Designing a nanobody against a Paenibacillus sigma-70 region 4 protein

The target is an RNA polymerase sigma-70 region 4 domain-containing protein from Paenibacillus: MTDRILSEAIKTLRPSERKVLYLKFMQDQTDKEIAESLGSTRQAATKLRKKVLLKLKSHLEKLKCTP

The starting nanobody, numbered sequentially rather than by an antibody scheme: QVQLQESGGGLVQPGGSLRLSCAASGLKSRLNAMSWYRQAPGKERELVATTVSPVSVTQYADSVKGRFTISRDNAKNTVSLQMNSLKPEDTAVYYCNLAALRGDEFYDYWGQGTQVTVSS

This is the structural model for those sequences.
């Protein structure tokens, strides 16, 4: 069940939002590198990353792990 | 590759405390969930507590809220479960679980389990 809350929360994200999480936390990219991957400015990538983390946190707090 | 090593189980009197630890090796992703599950004889495995990285969300089973605390030490890639006010119904094998992405799929990794016995 543990994979369920994180997996479910990630599924609610748009593909571009999931990509930001992957680039940042699995590949340890900087916001500049993320921006290059997305074809955006660094400022836009930073704003998107922060919004995605807040969205992920909110979704996880709403999900309840039950047996 | 990813391996989980549990420790801290044992025999304790009702009302006592134990601290379980789980060390993860080979973990590459900071986007993951680490959890404790337990299984008593003849029962299904159940979630006890979970913590999610990087956003630091925690959840607990209702039966352990206020008594158990999950914590995480990212420098050591270790998750711990502080179990206070233990009851006989907490007797079970406790398992560490890691849910992490590899590519575009979630994988579950499990420790070997550590026995917790609460008995007078």
């Amino acid at each position: 069940m543990t994979d369920r809350i994180l997996s479910e929360a990630i599924k609610t994200l748009r593909p571009s939002e999931r990509k930001v999480l992957y680039l940042k936390f699995m590949q340890d990219q900087t916001d500049k590198e993320i921006a290059e991957s997305l074809g955006s400015t660094r400022q836009a990538a930073t704003k998107l990353r922060k919004k995605v983390l807040l969205k992920l946190k909110s979704h996880l707090e709403k999900l309840k792990c039950t047996p | 590759q990813v391996q989980l090593q549990e420790s801290g189980g044992g025999l304790v009197q009702p009302g006592g405390s134990l601290r379980l630890s789980c060390a993860a090796s080979g973990l590459k992703s900071r986007l993951n969930a680490m959890s404790w599950y337990r299984q008593a004889p003849g029962k299904e495995r159940e979630l006890v507590a979970t913590t999610v990285s990087p956003v630091s969300v925690t959840q607990y089973a209702d039966s352990v809220k206020g008594r158990f605390t999950i914590s995480r030490d990212n420098a050591k890639n270790t998750v711990s479960l502080q179990m206070n006010s233990l009851k006989p119904e907490d007797t079970a094998v406790y398992y560490c679980n890691l849910a992490a992405l590899r590519g575009d799929e979630f994988y579950d990794y499990w420790g070997q389990g550590t026995q917790v016995t609460v008995s007078s």

Nothing here has been measured; all structures and effects on binding are computed predictions.

Trial 1. What does S56N do in the binder's CDR2, where Ser56 has no steady contact with the target?

Result: Predicted binding is essentially unchanged. Asn56 finds no lasting partner either, which probably explains the indifference. The starting design remains the template, the design on which trials are built until one improves on it.

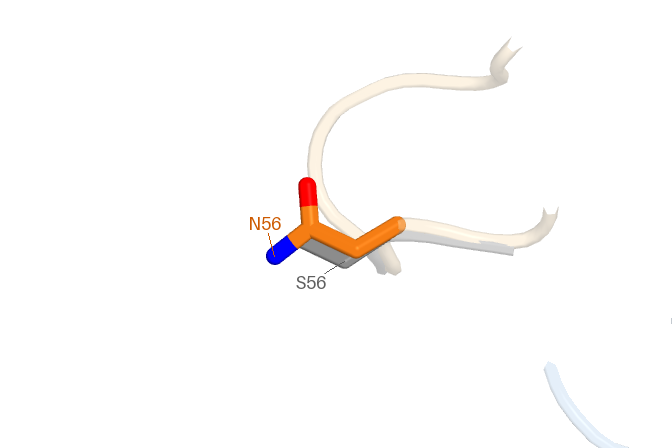
S56N, with no target residue close enough to draw; in close-ups, old side chains are gray, new ones orange and target residues blue. Only one of the repeated predictions is pictured each time, with dashes for its possible hydrogen bonds; some don't hold up in repeat predictions, and the text doesn't count them.

Trial 2. In CDR1, Ser29 grazes target Phe25 and Met26, while Leu31 rests against target Ile10 and Tyr22. What follows from S29A with L31Y?

Result: Computed binding goes down sharply, and no reliable pose emerges. Tyrosine may be too bulky for the leucine's place, though either substitution could be responsible.

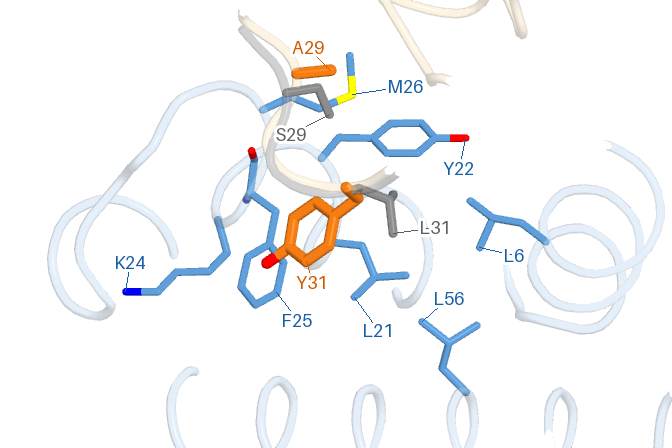
L31Y and S29A, overlaid on the template's pose, near target Leu21, Tyr22, Phe25 and Met26.

Trial 3. Arg30 in CDR1 forms a salt bridge with target Asp28, lies against Phe25 and hydrogen-bonds to the target backbone at Lys24 and Phe25. Thr50 in CDR2 skims target Thr2, Ile5 and Cys65. How do R30Q and T50S fare?

Result: The modelled interaction gets weaker. The pose is uncertain, but neutral glutamine cannot keep the salt bridge, a plausible part of the cost.

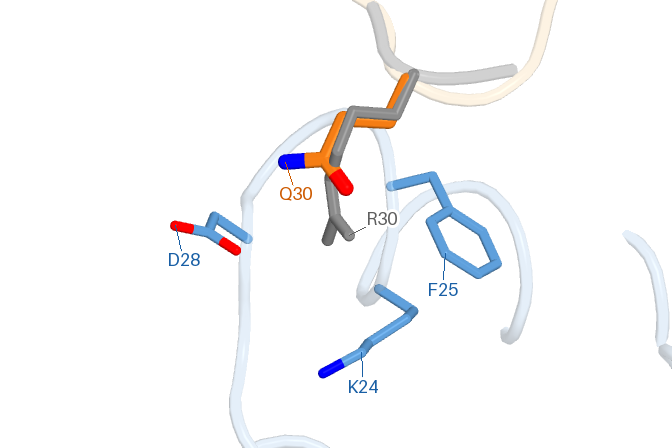
R30Q beside target Lys24, Phe25 and Asp28.

Trial 4. Ala33 in CDR1 touches target Leu6, and Phe106 in CDR3 covers Leu6, Ser7 and Ile10 on the same target helix. What happens with A33I and F106I?

Result: Predicted binding is greatly reduced, with no dependable pose. Crowding at position 33, loss of the broad ring at 106, or both could explain it.

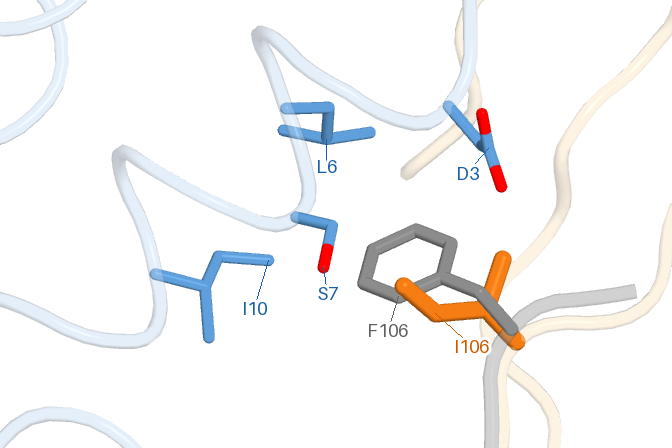
F106I, overlaid on the template's pose, with target Asp3, Leu6, Ser7 and Ile10.

Trial 5. What if R30K alters the partner of target Asp28, while V55T replaces a CDR2 valine lying against target Leu53 and Lys57?

Result: Computed binding stays about level, and neither substitution is kept. Lys30 retains the salt bridge and the Phe25 contacts, though not the bond to target Lys24. Thr55 meets target Leu56, Lys57 and Leu60. Preserving charge at one site and shape at the other seems sufficient.

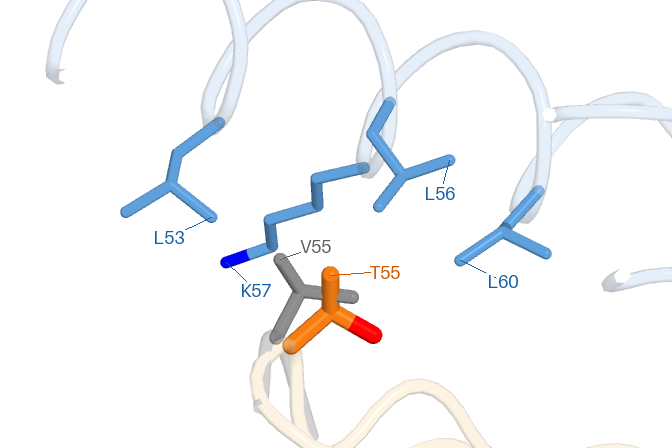
V55T among target Leu53, Leu56, Lys57 and Leu60.

Trial 6. Val57 in CDR2 leans on target Lys57, Leu60 and Glu61. What comes of V57P together with R30K, opposite target Asp28?

Result: The modelled interaction gets much weaker, and the binder cannot be placed reliably. Since Lys30 is tolerated in trial 5, suspicion falls on proline, which restricts the backbone and may distort CDR2.

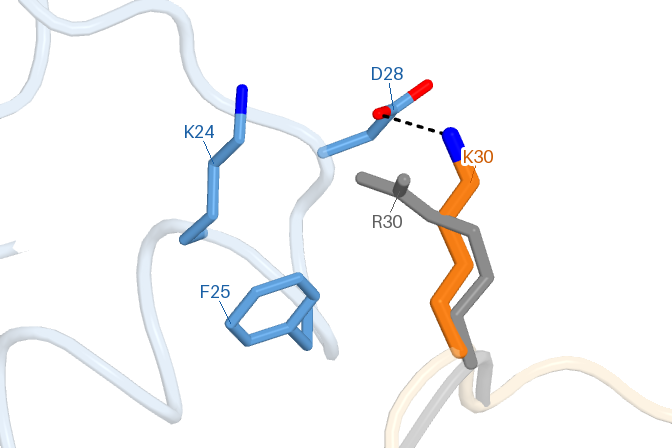
R30K with target Lys24, Phe25 and Asp28.

Trial 7. Asp108 in CDR3 sits near another negative charge, target Asp3. What does reversing its charge with D108R do?

Result: Predicted binding is reduced. Simple electrostatics would suggest a gain, and without a trustworthy pose the contacts offer no explanation.

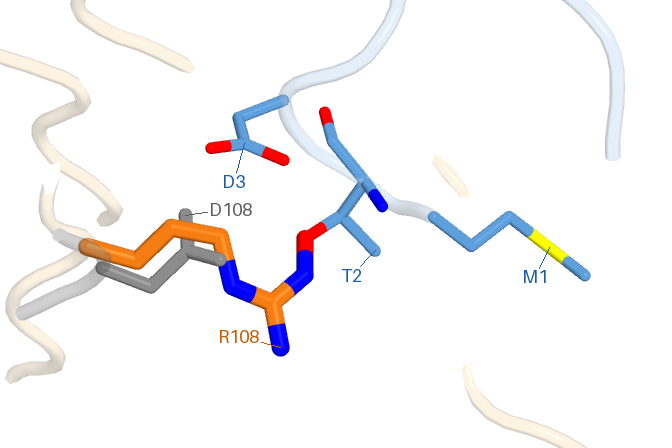
D108R near target Met1, Thr2 and Asp3.

Trial 8. How does S29H affect the binder, given that Ser29 only brushes target Phe25 and Met26?

Result: Computed binding goes down. The histidine's contacts are unresolved; its ring may fit poorly in this part of CDR1.

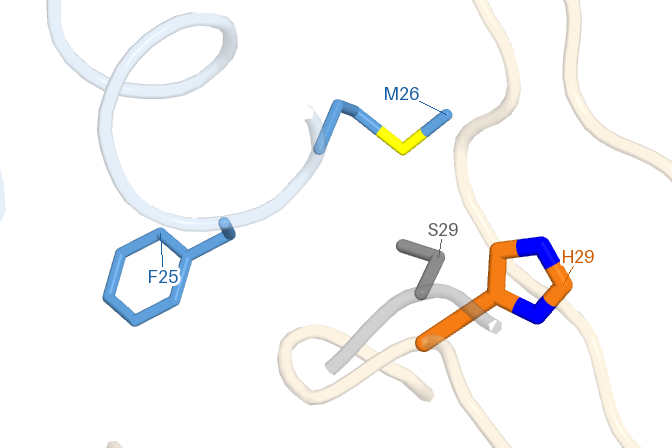
S29H beside target Phe25 and Met26.

Trial 9. Binder Val57 contacts target Lys57, Leu60 and Glu61, and Leu101 in CDR3 touches target Tyr22 and Met26. What about V57K with L101I?

Result: Predicted binding is strongly reduced, leaving no clear pose. The new lysine brings a positive charge near the target's own, and isoleucine branches closer to the backbone than leucine. Either might disturb the fit.

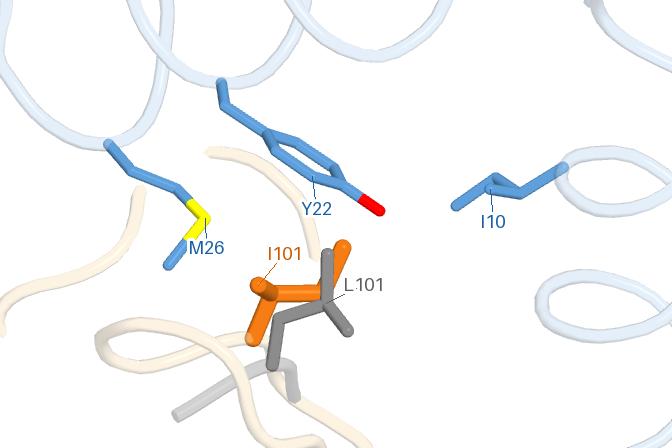
L101I, overlaid on the template's pose, with target Ile10, Tyr22 and Met26.

Trial 10. What does L101F alone do to the CDR3 contact with target Tyr22 and Met26?

Result: The modelled interaction gets much stronger, and this variant becomes the template. Phe101 keeps both partners and also reaches target Leu21, so the larger, flat ring probably fills this hydrophobic patch better. In CDR1, Leu31 shifts from target Ile10 and Tyr22 to Leu21 and Phe25, and binder Lys28 meets target Met26. Binder Val57 loses touch with target Glu61.

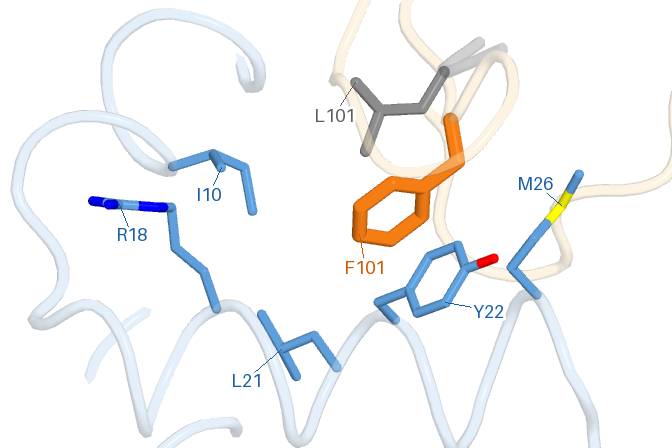
L101F among target Ile10, Arg18, Leu21, Tyr22 and Met26.

Trial 11. Ala99 in CDR3 scarcely reaches target Leu6 and Ser7, while binder Arg30 still engages target Phe25 and Asp28. How do R30K and A99E work out?

Result: Computed binding goes up, and both substitutions join the template. Lys30 preserves the arginine's contacts. Glu99 lies against target Arg4 and Leu6 and hydrogen-bonds to the backbone of Ile5, Leu6 and Ser7. It also bonds to the Ser7 side chain, which binder Asp108 releases. A carboxylate suits the exposed backbone NH groups at the start of a helix, making Glu99 the likelier source of the gain, although it is not tested alone.

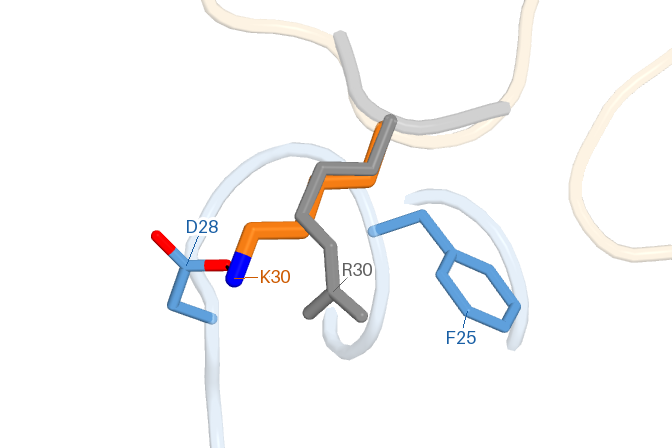
R30K with target Phe25 and Asp28.

Trial 12. Binder Phe101 lies against target Leu21, Tyr22 and Met26. With Glu99 in place, what does the reversal F101L do?

Result: Predicted binding is greatly reduced, and the pose becomes uncertain. The new hydrogen bonds apparently cannot stand in for the ring.

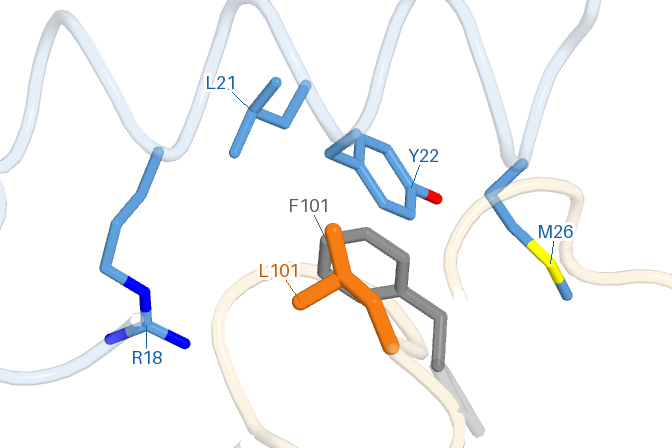
F101L, overlaid on the template's pose, with target Arg18, Leu21, Tyr22 and Met26.

Trial 13. What happens when S29N puts an amide where binder Ser29 lightly touches target Phe25 and Met26?

Result: Computed binding goes down steeply. Asn29 settles against target Met26, while binder Lys28 loses that contact. The exchange may be unfavorable, but it hardly explains so large a drop.

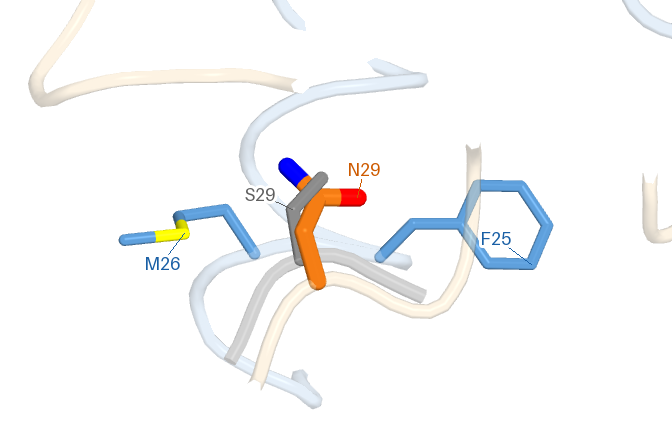
S29N next to target Phe25 and Met26.

Trial 14. Binder Ala33 sits on target Leu6, and Gly103 in CDR3 grazes target Tyr22 and Met26. What is the effect of enlarging both with A33V and G103L?

Result: The modelled interaction gets far weaker. Val33 adds target Ile5, Leu103 meets Tyr22, and binder Asp104 gains a salt bridge to target Arg18. However, binder Val52 leaves target Leu6, and Glu99 loses its bond to the Ser7 side chain. The added bulk may displace contacts that matter more than the new ones.

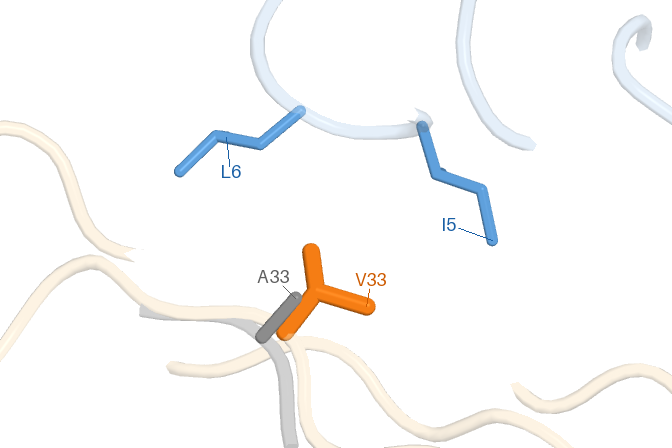
A33V beside target Ile5 and Leu6.

Trial 15. Binder Phe101 covers target Leu21, Tyr22 and Met26, with Gly103 at the edge of that patch. How does F101L fare alongside G103T?

Result: Predicted binding is sharply reduced. Leu101 holds only Met26, and Thr103 remains marginal. Loss of the ring is the likely cause, as in trial 12.

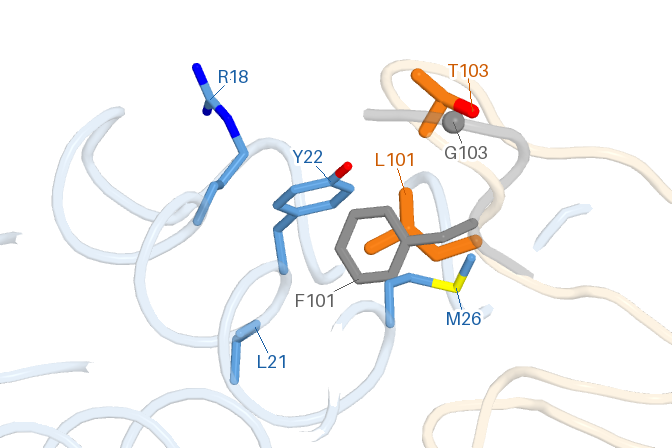
F101L and G103T with target Arg18, Leu21, Tyr22 and Met26.

Trial 16. Binder Ser29 skims target Phe25 and Met26, and Asp104 in CDR3 rests on target Tyr22. What do the conservative substitutions S29T and D104E bring?

Result: Computed binding goes down. Glu104 keeps Tyr22, while Thr29 presses on Phe25 and Met26. Binder Lys28 loses Met26 as it does with Asn29, hinting at a shared cause, though the two substitutions are not separated.

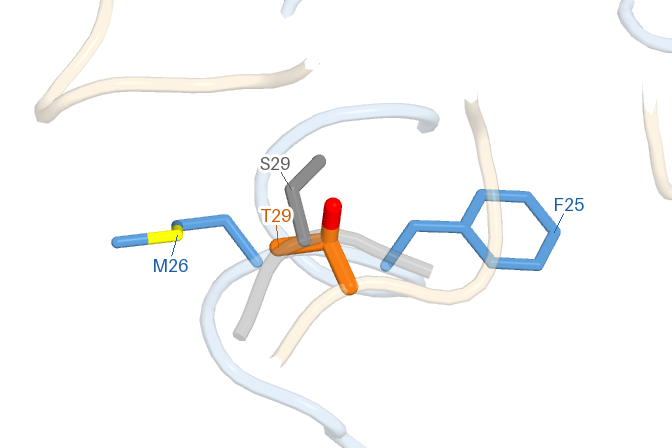
S29T near target Phe25 and Met26.

Trial 17. What if F101I offers target Leu21, Tyr22 and Met26 a branched aliphatic side chain in place of the ring?

Result: The modelled interaction gets much weaker. Ile101 leaves all three for target Ile10, and binder Val52 and Phe106 both lose target Leu6. Hydrophobicity alone seems insufficient without phenylalanine's reach and shape.

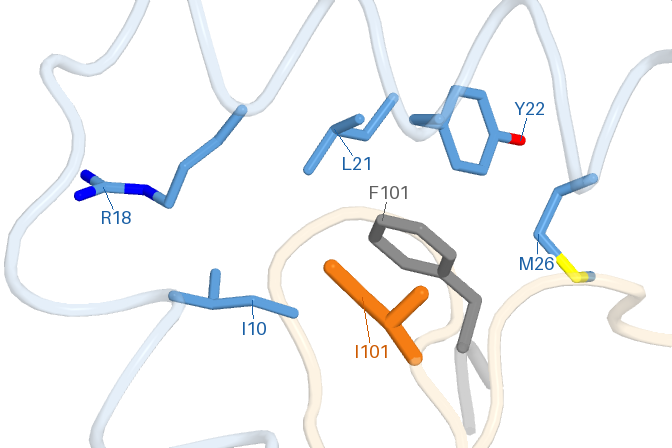
F101I among target Ile10, Arg18, Leu21, Tyr22 and Met26.

Trial 18. Binder Ala33 touches target Leu6, and Glu99 hydrogen-bonds to the start of that helix. What follows from A33L with E99L?

Result: Predicted binding is heavily reduced, with no convincing pose. A leucine side chain cannot make glutamate's hydrogen bonds, and Leu33 may add crowding.

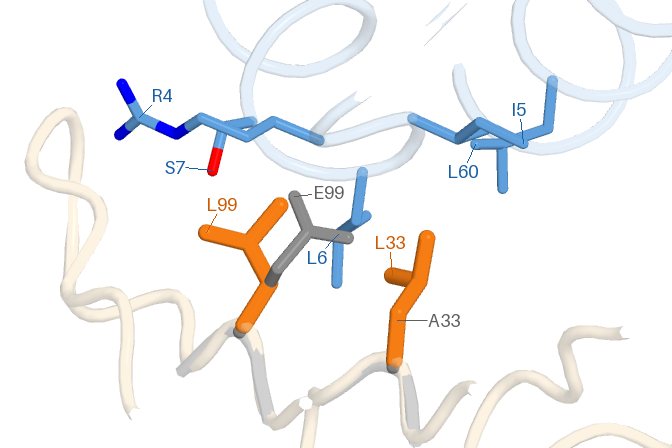
E99L and A33L, overlaid on the template's pose, with target Arg4, Ile5, Leu6, Ser7 and Leu60.

Trial 19. Asn32 in CDR1 just brushes target Leu6. What happens when N32S accompanies E99L at the same helix start?

Result: Computed binding goes down a long way. Ser32 stays peripheral, and Leu99 touches target Arg4, Leu6 and Ser7 without hydrogen-bonding. The missing bonds are the probable reason, though an effect of N32S cannot be excluded.

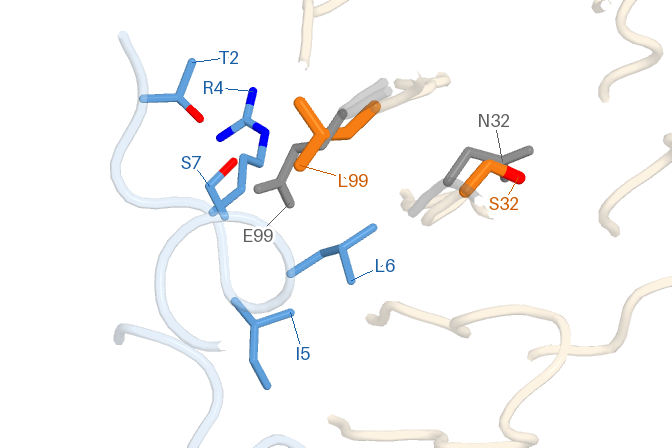
E99L and N32S near target Thr2, Arg4, Ile5, Leu6 and Ser7.

The best design overall is the template from trial 11, carrying R30K, A99E and L101F. Its predicted binding is greatly improved over the start, and its interface is modelled with moderate confidence.

The final sequence: QVQLQESGGGLVQPGGSLRLSCAASGLKSKLNAMSWYRQAPGKERELVATTVSPVSVTQYADSVKGRFTISRDNAKNTVSLQMNSLKPEDTAVYYCNLEAFRGDEFYDYWGQGTQVTVSS

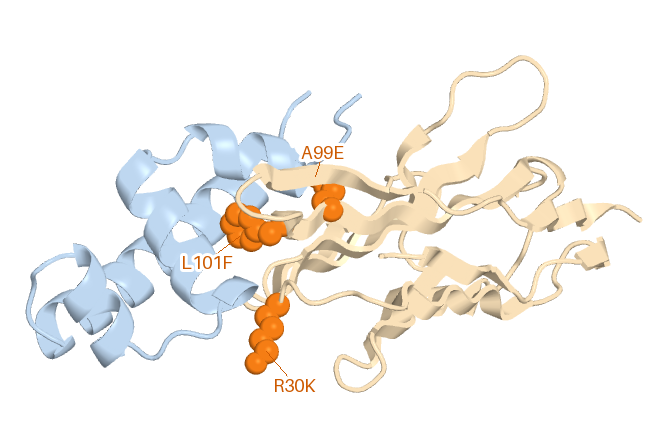
The final complex, with the target pale blue, the binder pale orange and side chains that differ from the start as orange spheres.

Against this target, the predictions favor an aromatic ring at binder position 101, where phenylalanine spans target Leu21, Tyr22 and Met26. Paired substitutions also point to glutamate at 99, capping the target helix at Ile5 to Ser7, and to lysine or arginine at 30, facing target Asp28. Around these, binder Leu31, Val52, Val55, Val57 and Phe106 supply hydrophobic contact with the target helices, with threonine apparently tolerated at 55.

The predictions disfavor leucine or isoleucine at 101, arginine at 108, and every tested replacement of Ser29. Bulkier residues at 31, 33 or 103, proline or lysine at 57, leucine at 99 and isoleucine at 106 also look best avoided, although each appears only alongside another substitution.